Scientist: The target is a MarR family winged helix-turn-helix transcriptional regulator from Ferrovibrio sp.: MKADLALLLKQAERLIDTQLVSVLREDDLSAEEWRVLHILSDGTGRSMSELAAEAVFNLPALSKLVDRLVSRALLFRAPDQADRRKVLVFVSDRGLSLHRRLKPDVEASSEAFLANVSHNRMEQLIRLLNGFIRDTRPSRSDRT

The starting design is this minibinder: SMSVISQFKKDIIESLKTLGFPEAEEVEKMGDEEFVDYFAKAAAGNLEGLSSGYYAQNLYFMYLHMFRQYKKKYPDNEELKKLEELIEEYR

Folding the sequences together gives this model.
């Protein structure tokens, strides 16, 4: 019997996220909320559509997640400086402080979770997944 | 020509309108001196009458964000230096 690739990837993702749960629980963050904080931690504002693409998340669910993080003062909205009609999402100073505090713990948890997995195998797996994603992604529209 | 504070107030009003914040109407009624005092209190975290909900926090962080951008754009401006001193005084 051949394994269902989609199911296999879901199982792998779930195992990886399991280690994040205990690290994030005390701060009442989901793995998805952490990913959004992490993306925004470079200080660059994103539109909701840009954030959805980077976080690999559907727009309605992302909107609820961002609203929750805004209500916790971890994110804020402000107009795009280049186009004042556009609204961008930014990490707040409070969100940056939380991200800075949690990042080492997230990294340590990931290392501990993967301790029984060869580093070479993990590097190979990541390369194969990146290649798979690149090779199966539709051509991007030409824009110049 | 228009002072940096007058330009900053105009940009704050436009941002409040874009986000749908009711403060836009109140700030539009302010003269520049009243706006400076209002903004300094808000940027210091001392907005009287606002709840501690996400609305007040978004306004606070947006105001700080926009003020930081103006300081970068006009690094030697005396009006902005005085505003920064007033913000610190209200903290």
């Amino acid at each position: 019997m051949k394994a269902d690739l989609a199911l296999l990837l879901k199982q792998a993702e779930r195992l990886i996220d399991t280690q994040l749960v205990s690290v994030l629980r005390e701060d009442d963050l989901s793995a998805e909320e952490w990913r959004v904080l992490h993306i925004l931690s470079d200080g660059t504002g994103r539109s909701m559509s840009e954030l959805a693409a980077e976080a690999v998340f559907n727009l309605p669910a992302l909107s609820k997640l961002v609203d929750r993080l805004v209500s916790r003062a971890l994110l804020f909205r402000a107009p795009d400086q280049a186009d004042r009609r556009k609204v961008l999402v930014f990490v707040s100073d409070r969100g940056l402080s939380l991200h800075r505090r949690l990042k080492p713990d997230v990294e340590a948890s990931s290392e501990a979770f993967l301790a029984n997995v060869s580093h070479n195998r993990m590097e190979q797996l990541i390369r194969l997944l990146n290649g798979f994603i690149r090779d199966t992604r539709p051509s991007r529209s030409d824009r110049t | 020509s228009m002072s940096v504070i007058s330009q900053f107030k105009k940009d704050i009003i436009e941002s409040l309108k874009t986000l749908g914040f009711p403060e836009a109407e109140e700030v539009e009624k302010m003269g520049d001196e009243e706006f400076v005092d209002y903004f300094a209190k808000a940027a210091a975290g001392n907005l009287e009458g606002l709840s501690s909900g996400y609305y007040a926090q978004n306004l606070y962080f947006m105001y700080l964000h926009m003020f930081r951008q103006y300081k970068k754009k006009y690094p030697d401006n005396e009006e902005l230096k005085k505003l920064e001193e007033l913000i610190e005084e209200y903290r």

How does it sit?

Colleague: Structures and binding effects here are all computed, so none is an experimental finding. The binder's first helix lies against target R77, P79, R84 and V87. Its fourth runs from target V70 and A73 across the strand residues F76, A78 and F90 to Q81, S92 and D93. Each step alters the parent sequence, the best design so far.

Scientist: Take F to Y at position 61, in the binder's fourth helix. F61 rests on target A73, F76 and S92.

Colleague: That is predicted to improve binding, so Y61 enters the parent sequence. It keeps F76 and S92 and trades A73 for D93. The added hydroxyl may suit this polar edge of the site.

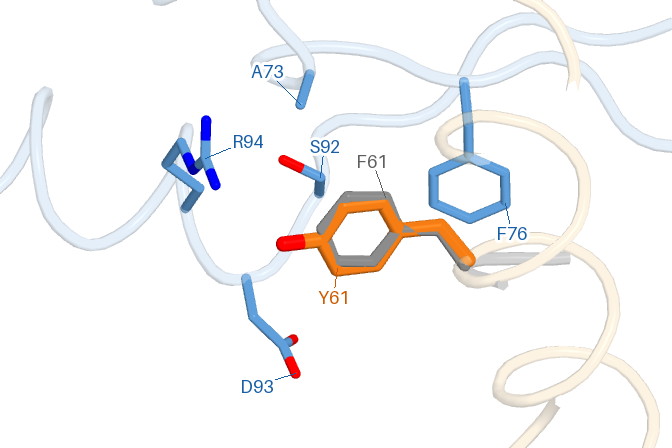
F to Y at position 61 near target A73, F76, S92 and D93, with the old side chain gray, the new one orange and target residues blue. The close-ups each come from a single predicted structure, whose polar contacts are dashed; the text follows the consensus of the predictions, so the two can differ.

Scientist: What about Y to S at position 61 with R to L at position 68? Y61 meets target F76, S92 and D93, and R68 forms a salt bridge with D93.

Colleague: The model finds this much less likely to bind. S61 reaches only F76, L68 has no lasting contact, and binder N58 loses its hydrogen bond to the target backbone. Removing both partners of D93 may be costly, but the mutations can't be judged separately.

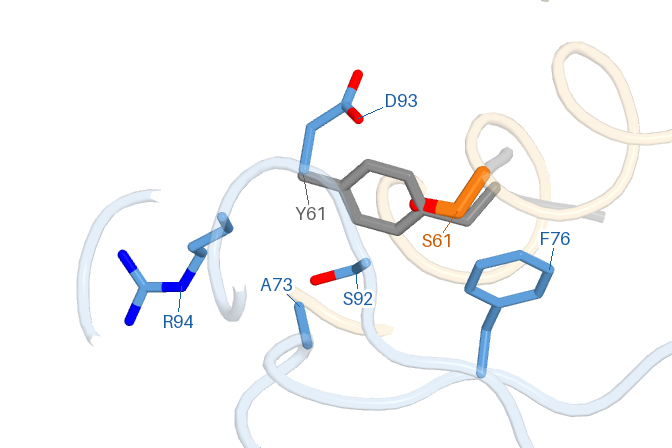
Y to S at position 61, beside target F76, S92 and D93.

Scientist: And Q to N at position 57? Q57, also in the fourth helix, leans on target A73.

Colleague: It is predicted to be advantageous and is carried forward. N57 keeps A73 and hydrogen-bonds to the backbone of target V70 and S71. Binder Y54 gains target D67 and a hydrogen bond to R77, while Y61 shifts from D93 to A73. The shorter side chain probably places its amide better against the target helix.

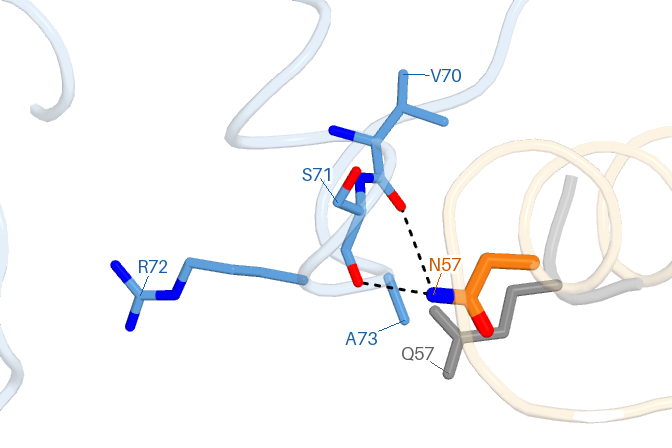
Q to N at position 57, with target V70, S71 and A73.

Scientist: Suppose we combine L to R at position 19 and Y to M at position 54. L19, in the first helix, sits against target R77 and V87; Y54 touches D67 and V70 and hydrogen-bonds to R77.

Colleague: Predicted binding is severely impaired, and the binder adopts a different pose. R19 now pairs with target D93 and the backbone of V91, while M54 lies on T44. A positive charge beside target R77, the missing tyrosine, or both could unsettle the original arrangement.

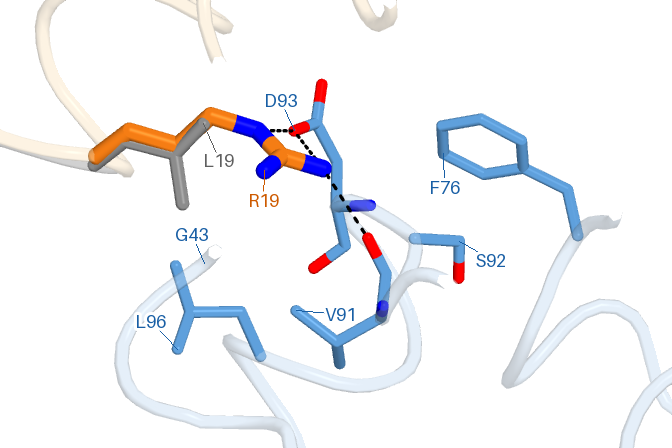
L to R at position 19, with the old binder laid onto the new pose near target V91 and D93.

Scientist: How does T to I at position 18 fare? In the first helix, T18 touches target P79.

Colleague: It is predicted to be tolerated, without real gain, so the parent sequence keeps T18. I18 adds contact with target R84, but binder S15 loses its hydrogen bond to that arginine. The two may cancel.

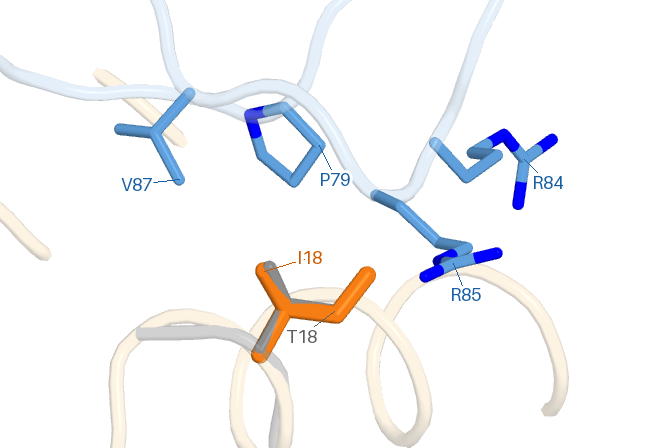
T to I at position 18, near target P79 and R84.

Scientist: Consider D to S at position 11 with L to F at position 19. D11 lies against target R84, and L19 against R77 and V87.

Colleague: This pair is predicted to be damaging. S11 only grazes R84, though binder E14 gains a salt bridge there. F19 adds target A78 and P79, while binder T18 loses P79. The ring may displace its neighbour, but the shortened residue 11 could also matter.

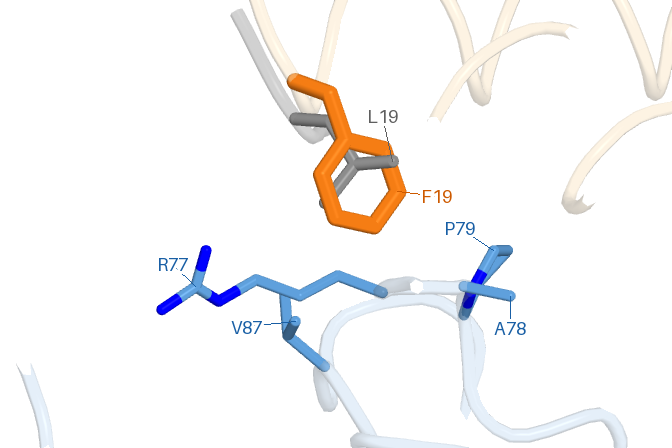
L to F at position 19, against target R77, A78, P79 and V87.

Scientist: What happens with L to D at position 19 alone, again starting from its contacts with target R77 and V87?

Colleague: The design is far less likely to bind, by the model. D19 hardly reaches the patch, and binder S15 and T18 lose their holds on R84 and P79. Despite the positive R77 nearby, this spot seems to need nonpolar bulk against the valine and the arginine's carbon chain.

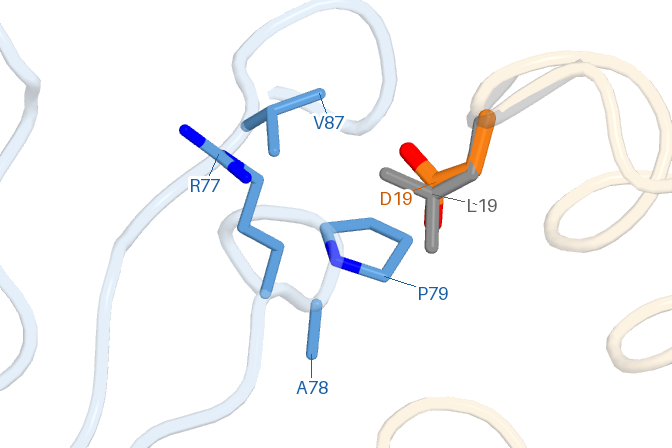
L to D at position 19, facing target R77, A78, P79 and V87.

Scientist: Now L to M at position 19 and N to S at position 58. L19 has those same partners. N58, in the fourth helix, contacts target V70, F76 and R77 and hydrogen-bonds to the R77 backbone.

Colleague: Together they are predicted to impair binding greatly. M19 keeps leucine's partners and adds A78 and P79, but S58 merely brushes V70, and binder Y54 loses D67 and R77. Serine is probably too short for the backbone bond, although methionine may share the blame.

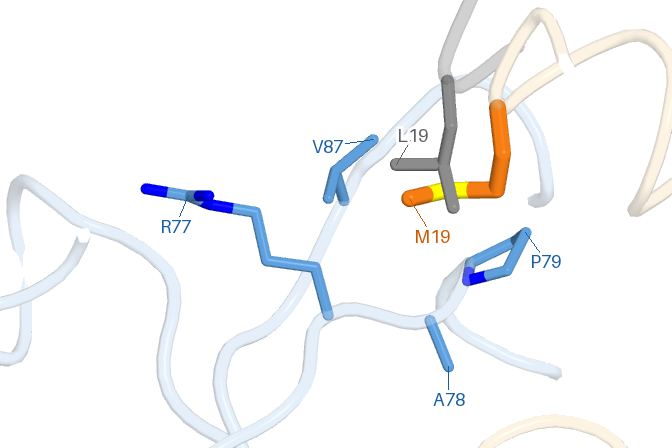
L to M at position 19, alongside target R77, A78, P79 and V87.

Scientist: And D to E at position 37? D37, in the binder's third helix, has no stable target contact.

Colleague: Predicted binding is essentially unchanged, and D37 stays. E37 makes no stable contact either, so keeping the same charge away from the interface plausibly matters little.

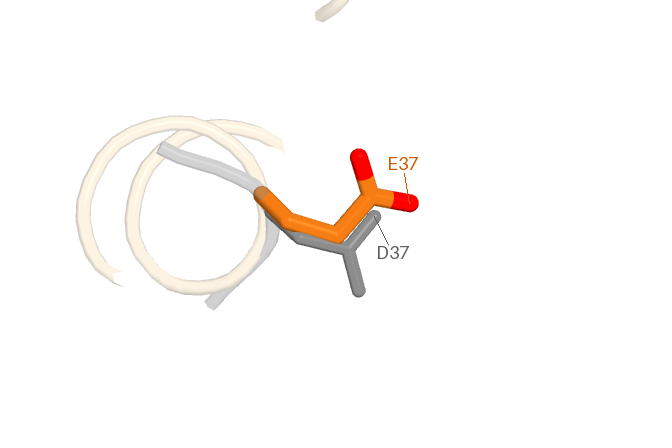
D to E at position 37, with no target residue close enough to draw.

Scientist: Next, G to A at position 53 with Y to N at position 61, both in the fourth helix. G53 skims target V70 and S71, while Y61 rests on A73, F76 and S92.

Colleague: The model makes this more likely to bind, and both mutations join the parent sequence. A53 just grazes S71, and N61 keeps F76 and S92. Binder N57 loses its bond to V70, and D11 no longer packs against R84, so the contacts don't explain the gain. Alanine may steady the helix and asparagine may suit the polar edge, but neither is tested alone.

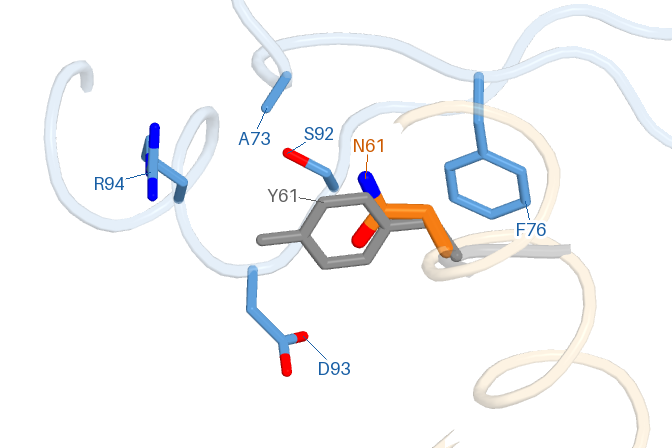
Y to N at position 61, near target A73, F76 and S92.

Scientist: What of L to F at position 19 with Y to F at position 54? L19 meets target R77 and V87; Y54 meets D67 and V70 and hydrogen-bonds to R77.

Colleague: They are predicted to impair binding. F54 keeps D67 and V70 and adds S71, but lacks the hydroxyl for the R77 bond. F19 again spreads onto P79 as binder T18 loses it, and binder D11 and S15 lose hydrogen bonds to R84. Crowding at 19 or the missing hydroxyl could be responsible.

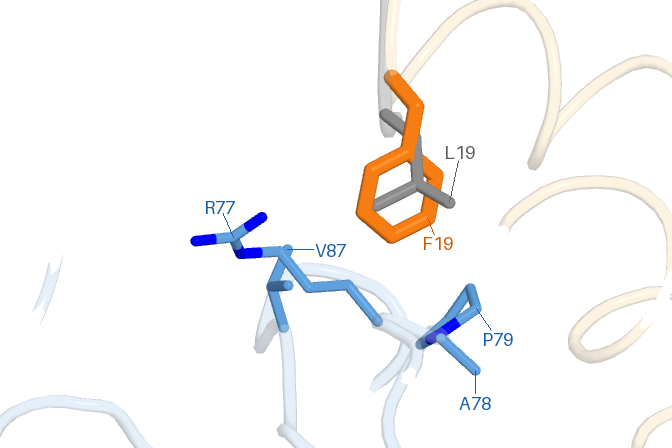
L to F at position 19, with target R77, A78, P79 and V87.

Scientist: Take D to F at position 11 and E to H at position 14, in the first helix. D11 hydrogen-bonds through its backbone to target R84, which E14 scarcely reaches.

Colleague: The pair is predicted to be neutral and isn't kept. Both rings lie against R84, and H14 hydrogen-bonds to its backbone, but binder S15 and T18 lose their links to R84 and P79. This target loop apparently accepts different partners without favoring the new ones.

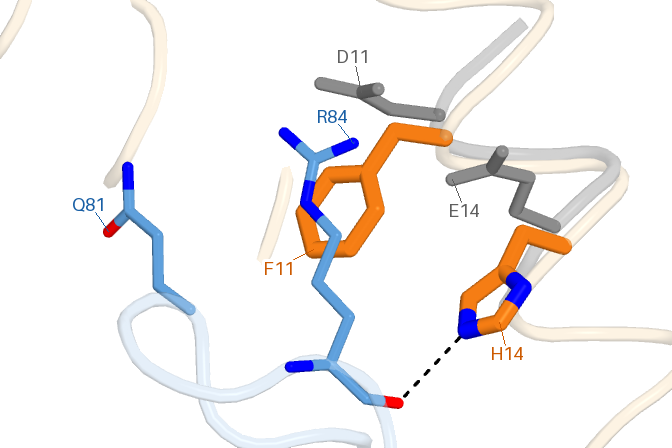
D to F at position 11 and E to H at position 14, near target Q81 and R84.

Scientist: How about N to E at position 58? N58 sits against target V70, F76 and R77, with its bond to the R77 backbone.

Colleague: That mutation is predicted to be damaging, even though E58 keeps the backbone bond and forms a salt bridge with R77. Binder Y54 loses D67, and D11 and S15 lose their bonds to R84. The longer, charged side chain may shift the binder enough to outweigh the new pairing.

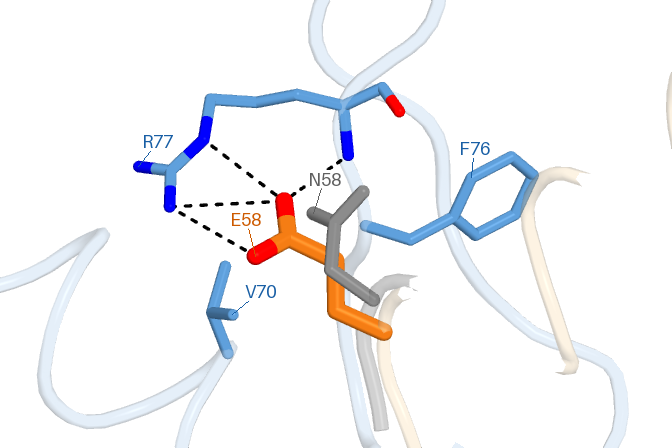
N to E at position 58, among target V70, F76 and R77.

Scientist: And T to L at position 18, where T18 touches target P79?

Colleague: Leucine is predicted to be tolerated, with no advantage, so T18 remains. L18 adds target R85 and V87. As with isoleucine, the extra contact brings little, perhaps because it lies at the rim of the interface.

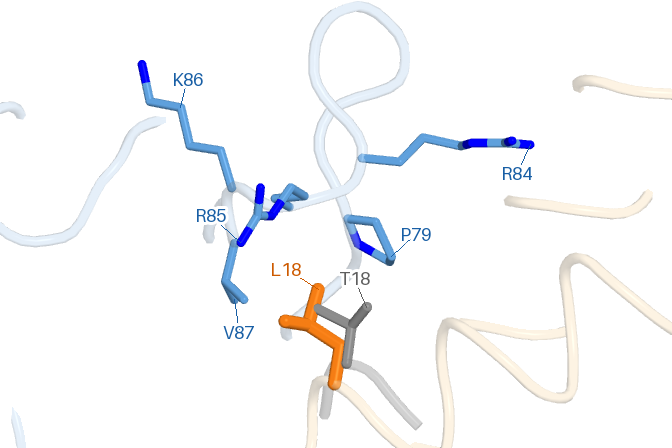
T to L at position 18, beside target P79, R85 and V87.

Scientist: What about Q to M at position 69? Q69, in the fourth helix, rests against target Q81 and hydrogen-bonds to it.

Colleague: The model sees about the same likelihood of binding, and Q69 stays. M69 keeps the contact without the hydrogen bond. That bond may be worth little if water can replace it.

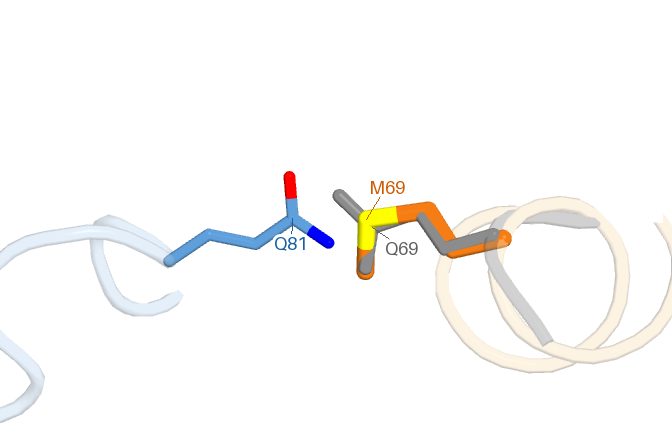
Q to M at position 69, next to target Q81.

Scientist: Consider Y to I at position 54 with N to V at position 61. Y54 touches target D67 and V70 and hydrogen-bonds to R77; N61 touches F76 and S92.

Colleague: This is predicted to be very damaging. I54 adds S71 but loses the R77 bond, V61 adds A73, and binder H65 loses target F90. Both new side chains are nonpolar and branch near the backbone, which may suit this helix and its polar partners poorly. Their separate effects are unknown.

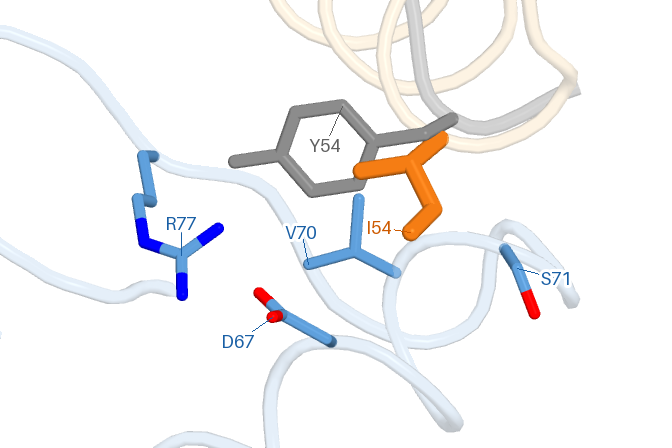
Y to I at position 54, with target D67, V70, S71 and R77.

Scientist: Which design comes out best overall?

Colleague: The one carrying G to A at position 53, Q to N at position 57 and F to N, by way of Y, at position 61. It is far more likely to bind than the start, by the model, and its predicted interface is confident: SMSVISQFKKDIIESLKTLGFPEAEEVEKMGDEEFVDYFAKAAAGNLEGLSSAYYANNLYNMYLHMFRQYKKKYPDNEELKKLEELIEEYR

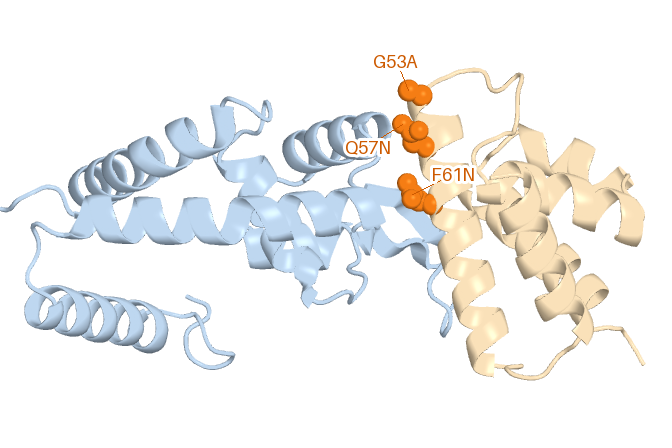
The final complex, with the target pale blue, the binder pale orange and side chains that differ from the start as orange spheres.

Scientist: So what does this target want from a binder?

Colleague: The predictions favor compact amides in the fourth helix: N57 bonding to the target backbone at S71, and N58 to the backbone at R77. They favor leucine at 19 against target R77 and V87, and tyrosine at 54, whose hydroxyl can reach R77, though 54 only changes alongside other mutations. Beside target F76 and S92, position 61 does well with tyrosine, or with asparagine when paired with A53. Binder M62 on target A78, H65 on F76 and F90, and R68 paired with D93 complete the modelled interface, but none is tested singly.

Positions 11, 14, 18, 37 and 69 appear more forgiving. The predictions argue against an acidic residue at 19 or 58 and, less directly, against a ring or arginine at 19, serine at 58, serine at 61 together with loss of R68, or losing the tyrosine at 54. Extra contacts alone don't reliably improve predicted binding.